Interviewer: What is the target?

Designer: It is UDP-N-acetylmuramoyl-L-alanyl-D-glutamate-2,6-diaminopimelate ligase from the Parcubacteria group, possibly just one domain of it.

Interviewer: And the site?

Designer: An acidic loop, with neighbouring strands and a helix that carry lysines. The structures and binding changes here are all computational predictions, unconfirmed by measurement.

Interviewer: The binder is a nanobody, and both chains are numbered sequentially.

Target: MIKIVIVNNFQENRINQLIQRVFSKNFPTEILVTHINNLKNVILGNNNLYVIYNSDDDSINKIIKEIDCQKIDFGFNDEADFKVSDANITNDAINFKLNFKGNSVPIWLKNDSHTNNADEIYNFLSIICAGNLLGLNIIEISESLNG

Starting nanobody: QVQLQESGGGLVQAGGSLRLSCAASERTISRYSVGWFRQGPGKEREFAAAIRRRNGVTYYADSVKGRFTISRDNDKNTVYLQMNSLKPDDTAVYYCAAAEKVPSYRVGPEDAYDYWGQGTQVTVSS

Modelled complex:
Amino acid sequence: MIKIVIVNNFQENRINQLIQRVFSKNFPTEILVTHINNLKNVILGNNNLYVIYNSDDDSINKIIKEIDCQKIDFGFNDEADFKVSDANITNDAINFKLNFKGNSVPIWLKNDSHTNNADEIYNFLSIICAGNLLGLNIIEISESLNG
Amino acid sequence: QVQLQESGGGLVQAGGSLRLSCAASERTISRYSVGWFRQGPGKEREFAAAIRRRNGVTYYADSVKGRFTISRDNDKNTVYLQMNSLKPDDTAVYYCAAAEKVPSYRVGPEDAYDYWGQGTQVTVSS
């Protein structure tokens, strides 16, 4: 039964790969990724679903606010529920501080994409946020992400 | 320091509508996440609705979902609470409250908000 919906417009295939890596054994049917334009169809009046989204993305912000659901966000902005700071991206690694409920947790992750852009940070944040909502601690999720 | 002033309260028949306004001093409403709280007779103050500063996402208590709508007009320096299908149980003093940063899990607790208005009375008659 779907409990969590990750919204992502451009990285759905990558997010699906990460979902399978982290959740396939313990939560095989609980997490779905979808484009923002499909979100209303996925929810279908089930307002108990948690929707996870990038609040740095204004195109998502415009639509998500009109949808009746439980909303958890991530990003670099100062109001994000899962907030990234001190990010450093190399070809081999991504590290940052994750700020969440008053705690600051250092995160180190392999950079599978071998690029210097923030997309992979957002992809990882989607998975960390989803796993934490399902009761996993951030260390467990990070270890699963690294493989 | 922001000063908040509520307006738009009054007496209304059950099933009716009211629109509350929360105006901020010196054109500063855009700097804050804003919540509406209410306190009914003999009850503790409770969360009703909130709108976040950064992305404008709204949150509602279960008791008001579908009937109340919070919105912000930065040009008028005002946050509104549109209240439709009013019930006698909606009778309360309504307060607006503001803070610069309110994560979604903090919209309900009163201590997440730093600045408070004096309140406006809404009375819903049967």
């Amino acid at each position: 039964m779907i409990k969590i919906v990750i919204v992502n417009n451009f990285q759905e295939n990558r997010i699906n790969q990460l979902i399978q890596r982290v959740f396939s054994k313990n939560f095989p049917t609980e997490i779905l990724v979808t484009h923002i334009n499909n979100l209303k169809n996925v929810i279908l009046g089930n307002n108990n679903l948690y929707v996870i989204y990038n609040s740095d993305d204004d195109s998502i912000n415009k639509i998500i606010k009109e949808i009746d659901c439980q909303k958890i966000d991530f990003g670099f902005n100062d109001e994000a529920d899962f907030k990234v700071s001190d990010a450093n991206i190399t070809n081999d690694a991504i590290n940052f501080k994750l700020n969440f409920k008053g705690n600051s947790v250092p995160i180190w992750l392999k950079n599978d994409s071998h690029t210097n852009n923030a997309d992979e940070i957002y992809n990882f944040l989607s998975i960390i946020c989803a796993g934490n909502l399902l009761g996993l601690n951030i260390i467990e999720i990070s270890e699963s992400l690294n493989g | 320091q922001v000063q908040l002033q509520e307006s738009g309260g009054g007496l209304v028949q059950a099933g009716g509508s009211l629109r509350l306004s929360c105006a901020a001093s010196e054109r500063t409403i855009s700097r804050y996440s804003v919540g509406w709280f209410r306190q009914g007779p003999g009850k503790e103050r409770e969360f009703a609705a909130a709108i976040r500063r950064r992305n404008g996402v709204t949150y509602y208590a279960d008791s008001v979902k579908g009937r109340f709508t919070i919105s912000r007009d930065n040009d008028k320096n005002t946050v509104y609470l549109q209240m439709n299908s009013l019930k006698p149980d909606d009778t309360a003093v309504y307060y607006c409250a503001a803070a610069e940063k309110v994560p979604s899990y903090r919209v309900g607790p009163e201590d997440a908000y730093d600045y408070w208005g004096q309140g406006t009375q809404v009375t819903v008659s049967s």

In the first trial, what impact does Arg52His, in CDR2, have on binding strength?

Designer: Predicted binding strength drops sharply. Arg52 forms a salt bridge with the target's Asp73, rests against its Glu79 and hydrogen-bonds to that residue's backbone. With histidine, no reliable pose emerges. Being shorter and mostly neutral, it probably cannot replace arginine's reach and charge.

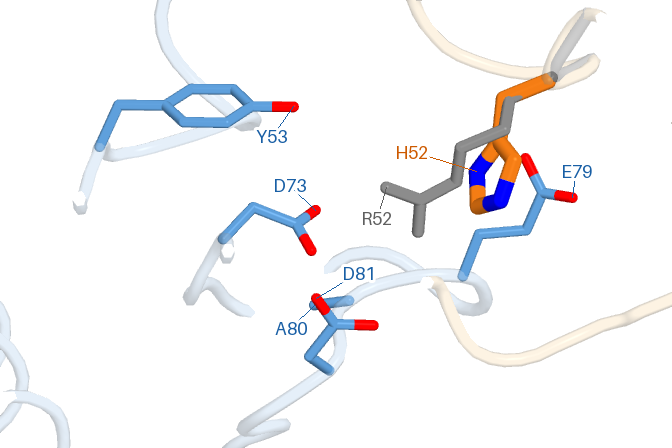
Arg52His overlaid on the earlier pose near the target's Asp73 and Glu79, with the old side chain gray, the new one orange and target residues blue. Here and below, any dashes link polar atoms that lie close in one sampled model; the text follows the consensus of the predictions, so the two can differ.

Interviewer: Does Arg54Thr, in the same loop, raise, lower or preserve binding?

Designer: It raises predicted binding. Like arginine, threonine lies against the target's Asn77 and Glu79 and bonds to Glu79 through its backbone. It adds a side-chain hydrogen bond to Glu79, which plausibly outweighs a new like-charge approach between the binder's Lys101 and the target's Lys83. This becomes the working design.

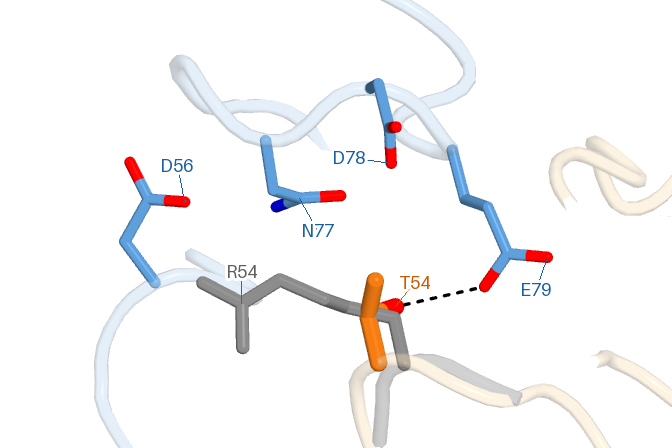
Arg54Thr beside the target's Asn77, Asp78 and Glu79.

Interviewer: What's the verdict on Pro103Val with Ser104Phe, in CDR3?

Designer: Strongly unfavourable in the prediction. Pro103 only grazes the target's Glu79 and Asp81, while Ser104 hydrogen-bonds to Asp81 through both backbone and side chain. The variant has no dependable pose. Trading that hydroxyl for a bulky ring could be responsible, but this trial cannot separate the swaps.

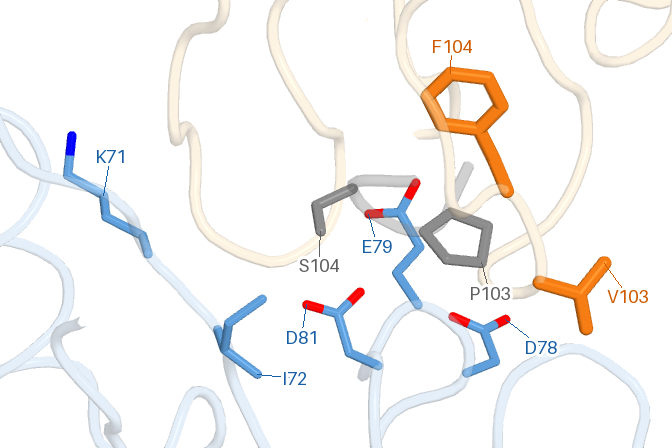
Pro103Val and Ser104Phe overlaid on the earlier pose near the target's Glu79 and Asp81.

Interviewer: Does Val102His, in CDR3, make the binder less effective?

Designer: Yes, it is predicted to be far less effective. Val102 hydrogen-bonds to the target's Glu79 through its backbone, and with histidine the placement becomes uncertain. Histidine has the same backbone, so perhaps its polar ring disturbs the loop.

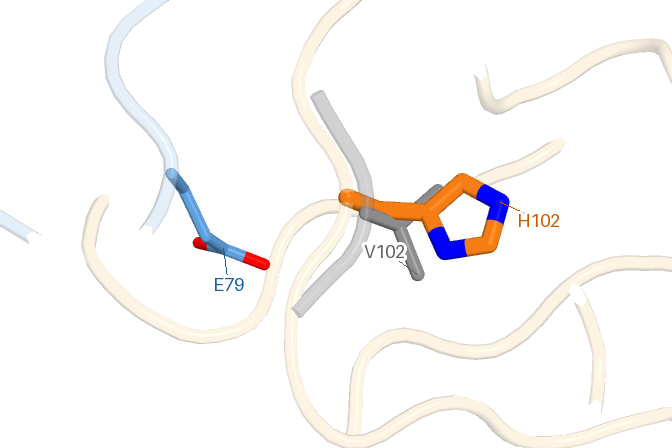
Val102His beside the target's Glu79.

Interviewer: How does Thr54Ser affect binding strength?

Designer: Computed strength is essentially unaffected. Serine keeps threonine's hydrogen bonds and packing with the target's Glu79 but loses contact with Asn77. The binder's Arg53 now leans on Glu79, and its Lys101 moves clear of the target's Lys83. The hydroxyl seems to matter more than the methyl. Thr54 stays.

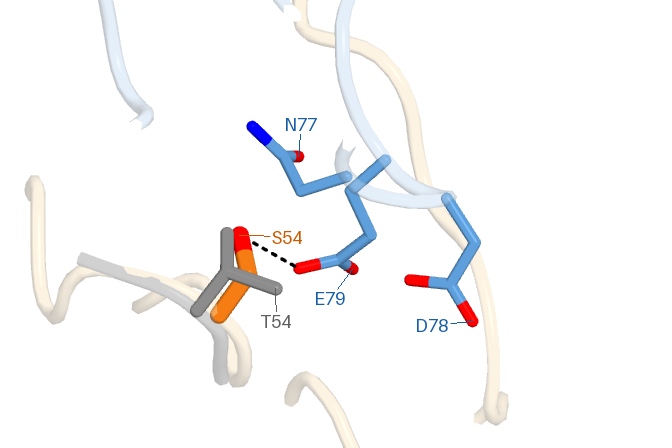
Thr54Ser near the target's Asn77 and Glu79.

Interviewer: Does Pro103Lys raise, lower or preserve binding?

Designer: It raises it, by prediction. Where proline hardly meets the target, lysine hydrogen-bonds to the backbone of its Ala80. The target's Asp81 gains a salt bridge from the binder's Arg52 and packing from Tyr105, and the like-charge approach to the target's Lys83 disappears. A flexible, positive residue may help CDR3 settle against this acidic loop. Lys103 joins the working design.

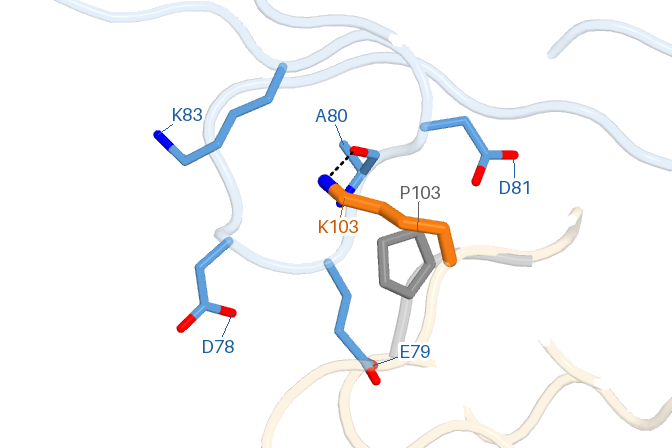
Pro103Lys near the target's Ala80, Asp81 and Lys83.

Interviewer: What's the verdict on Gly56Thr in CDR2 together with Pro109Glu in CDR3?

Designer: Favourable: modelled binding improves. Gly56 just brushes the target's Lys65, on the helix, whereas threonine hydrogen-bonds to it. Position 109 has no lasting target contact with either residue. Both swaps are carried forward, though this trial cannot credit either alone.

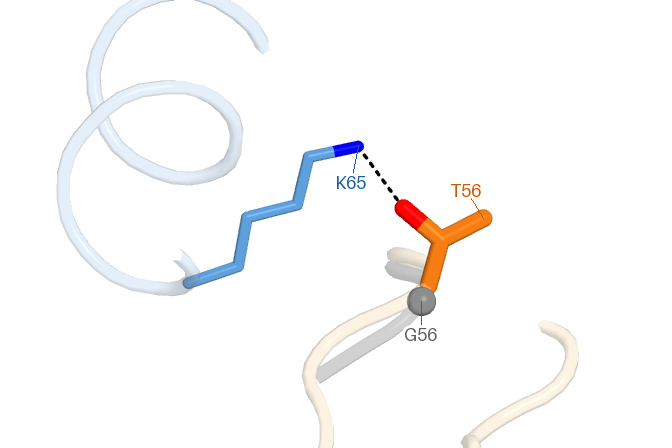
Gly56Thr beside the target's Lys65.

Interviewer: Does Val102Leu make the binder less effective?

Designer: No, it is predicted to be more effective, and Leu102 enters the working design. The backbone bond to the target's Glu79 is the same before and after, so the contacts don't explain the gain. Leucine may support the loop's shape better.

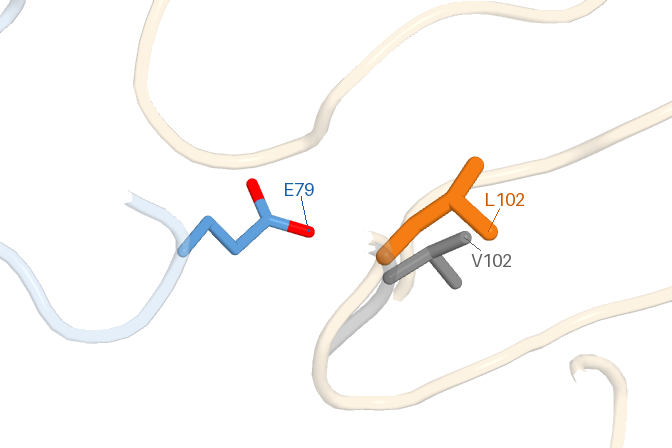
Val102Leu beside the target's Glu79.

Interviewer: What impact does Arg106Leu, in CDR3, have?

Designer: Predicted binding strength is about the same. Neither residue holds a steady contact with the target, which probably explains why the charge is dispensable. The working design keeps Arg106.

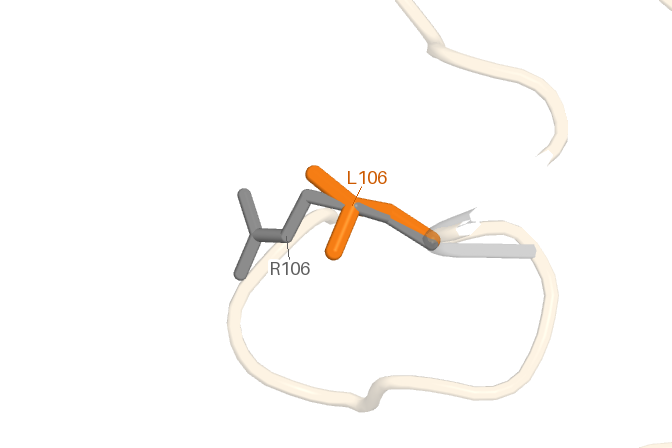
Arg106Leu, with no target residue close enough to draw.

Interviewer: Does Thr56Gly raise, lower or preserve binding?

Designer: It preserves computed binding, although the hydrogen bond to the target's Lys65 fades to a glancing touch. That bond apparently adds little. The earlier paired gain may therefore owe something to Glu109, which is never tried alone. Thr56 stays.

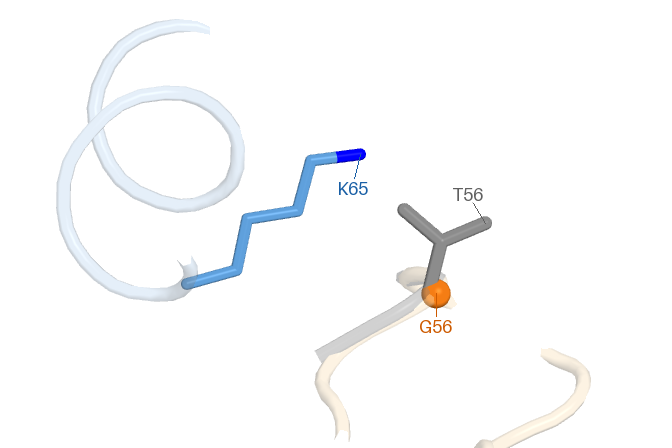
Thr56Gly beside the target's Lys65.

Interviewer: What's the verdict on Arg31Lys, in CDR1?

Designer: Neutral, with expected binding unchanged. The swap conserves charge, and neither side chain engages the target consistently. Arg31 stays.

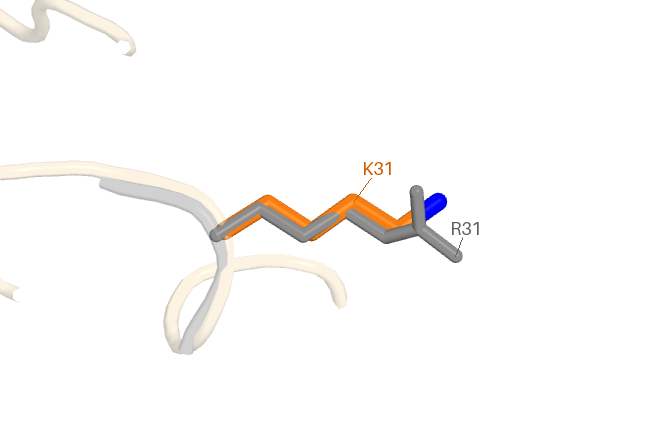
Arg31Lys, with no target residue within drawing range.

Interviewer: Do Arg31Lys and Arg106Leu together make the binder less effective?

Designer: No, it is about equally effective in the prediction. Both positions still lack stable target contacts, and combining the swaps reveals no hidden benefit. Neither is kept.

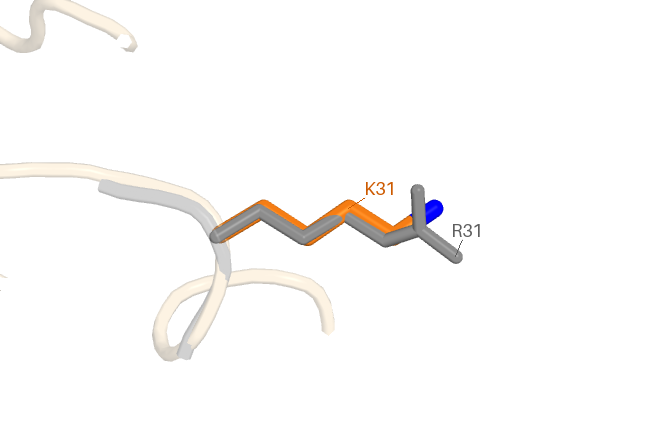
Arg31Lys in the paired variant, with no target residue near enough to show.

Interviewer: How does Tyr105Thr, in CDR3, affect binding strength?

Designer: Predicted strength falls steeply. Tyr105 lies against the target's Asp81, Phe100 and Lys101, and hydrogen-bonds to that lysine's backbone. Threonine yields no trustworthy pose. It has a hydroxyl too, but presumably lacks the length and broad ring needed to cover this patch.

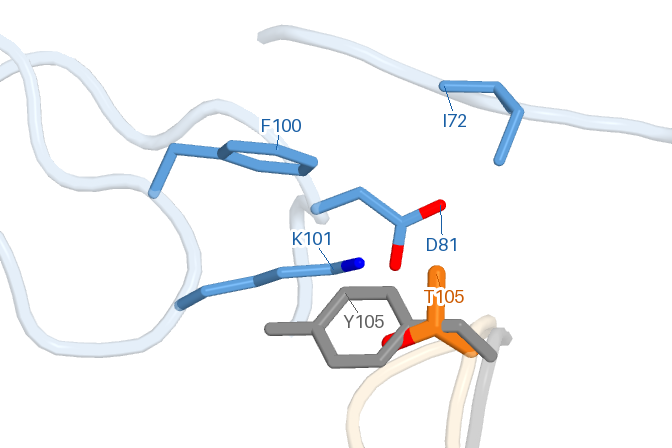
Tyr105Thr overlaid on the earlier pose near the target's Asp81, Phe100 and Lys101.

Interviewer: Does Leu102His raise, lower or preserve binding?

Designer: It lowers modelled binding greatly. Leucine provides the backbone bond to the target's Glu79, while histidine again leaves the pose unresolved. With valine workable and leucine better, this position appears to prefer an aliphatic side chain.

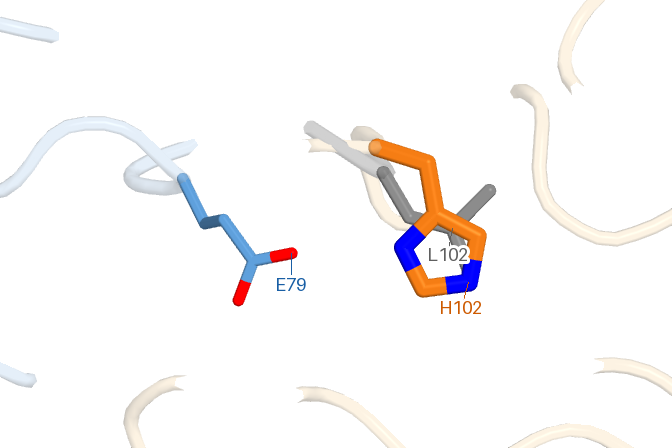
Leu102His beside the target's Glu79.

Interviewer: What's the verdict on Ser104Thr?

Designer: Neutral, with predicted binding about level. In the working design, Ser104 hydrogen-bonds to the target's Asp81 and the backbone of its Lys71. Threonine keeps only the Asp81 bonds, suggesting that those matter more. Ser104 stays.

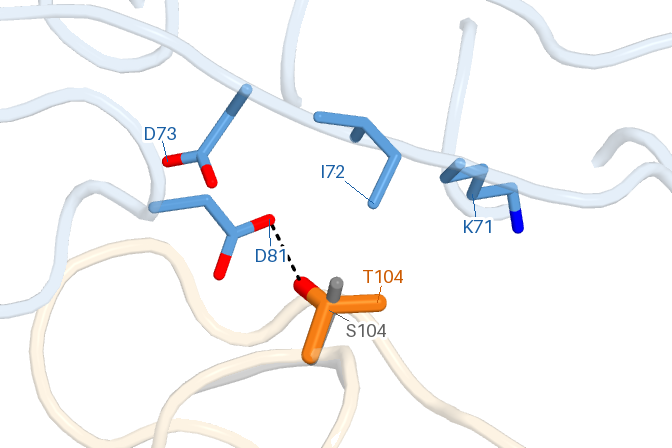
Ser104Thr near the target's Lys71 and Asp81.

Interviewer: Does Thr54Lys make the binder less effective?

Designer: Yes, less effective by prediction. Lysine retains the backbone bond to the target's Glu79 but loses threonine's side-chain bond and packing. The binder's Asn55 also loses its hydrogen bond to the target's Asn61. Despite the acids nearby, a short hydroxyl seems to suit this spot better than a long, positive chain, whether lysine or arginine.

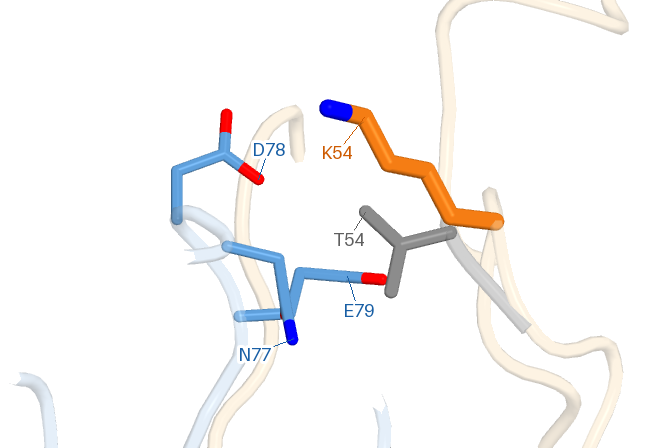
Thr54Lys near the target's Asn77, Asp78 and Glu79.

Interviewer: What impact does Ser33His, in CDR1, have?

Designer: Computed binding strength decreases heavily. Ser33 hydrogen-bonds to the target's Glu79, and the histidine variant finds no convincing pose. Several binder residues converge on that glutamate, so there is probably little room for a ring.

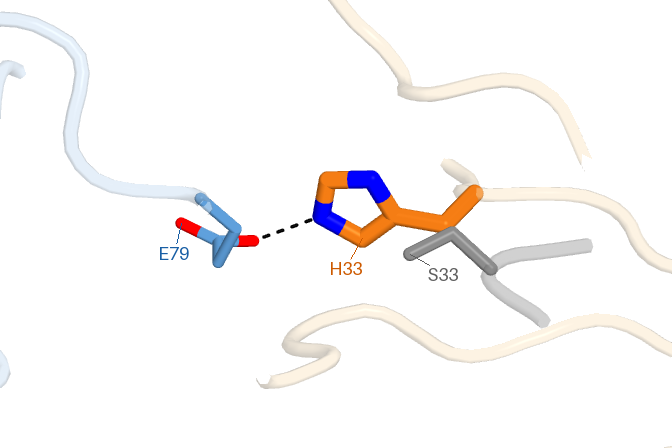
Ser33His beside the target's Glu79.

Interviewer: Does Ser104Tyr raise, lower or preserve binding?

Designer: It lowers predicted binding substantially. Tyrosine packs against the target's Ile72, Asp81 and Phe100 and keeps the backbone bond to Asp81. However, serine's side-chain bonds to Asp81 and the target's Lys71 backbone vanish, and the binder's Tyr105 loses its packing on Asp81. Added bulk seems a poor substitute for a well-placed hydroxyl, which also fits the earlier phenylalanine variant.

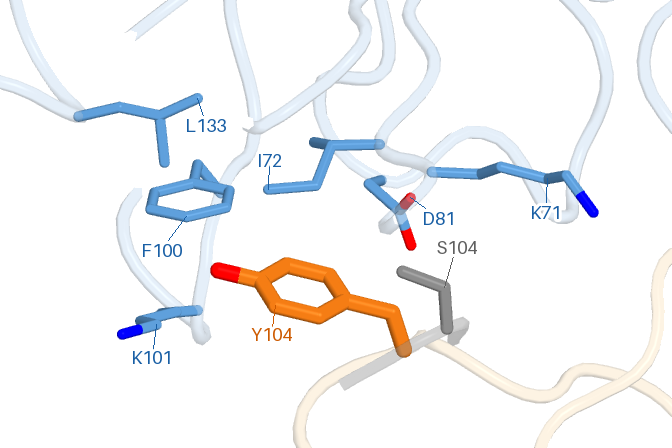
Ser104Tyr among the target's Lys71, Ile72, Asp81 and Phe100.

Interviewer: Which design comes out best overall?

Designer: The one carrying Arg54Thr, Gly56Thr, Val102Leu, Pro103Lys and Pro109Glu. Its predicted binding is far better than the starting design's, and its interface is modelled with confidence.

Final nanobody: QVQLQESGGGLVQAGGSLRLSCAASERTISRYSVGWFRQGPGKEREFAAAIRRTNTVTYYADSVKGRFTISRDNDKNTVYLQMNSLKPDDTAVYYCAAAEKLKSYRVGEEDAYDYWGQGTQVTVSS

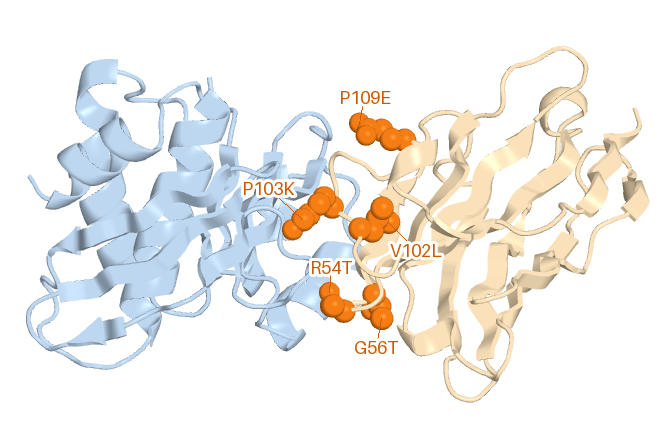
The whole final complex, with the target pale blue, the binder pale orange and side chains that differ from the start as orange spheres.

Interviewer: So what does this target want from a binder?

Designer: The predictions favor surrounding its Glu79 and Asp81 with hydrogen-bond donors. That means small hydroxyl side chains on the binder: serine at 33, and serine or threonine at 54 and 104. They also favor Arg52 bridging the target's Asp73 and Asp81, leucine at 102, lysine at 103, and Tyr105 spread over the target's Phe100 and Lys101.

The binder's Arg53 pairs with the target's Asp78, its Asn55 bonds to Tyr53 and Asn61, and its framework Lys65 pairs with Asp68, though no swap tests these. Binder positions 31, 56 and 106 tolerate the alternatives tried.

The predictions argue against histidine at 33, 52 or 102, a long positive side chain at 54, an aromatic ring at 104, and shrinking Tyr105. On this acidic site, positive charge appears useful only where its shape and reach fit.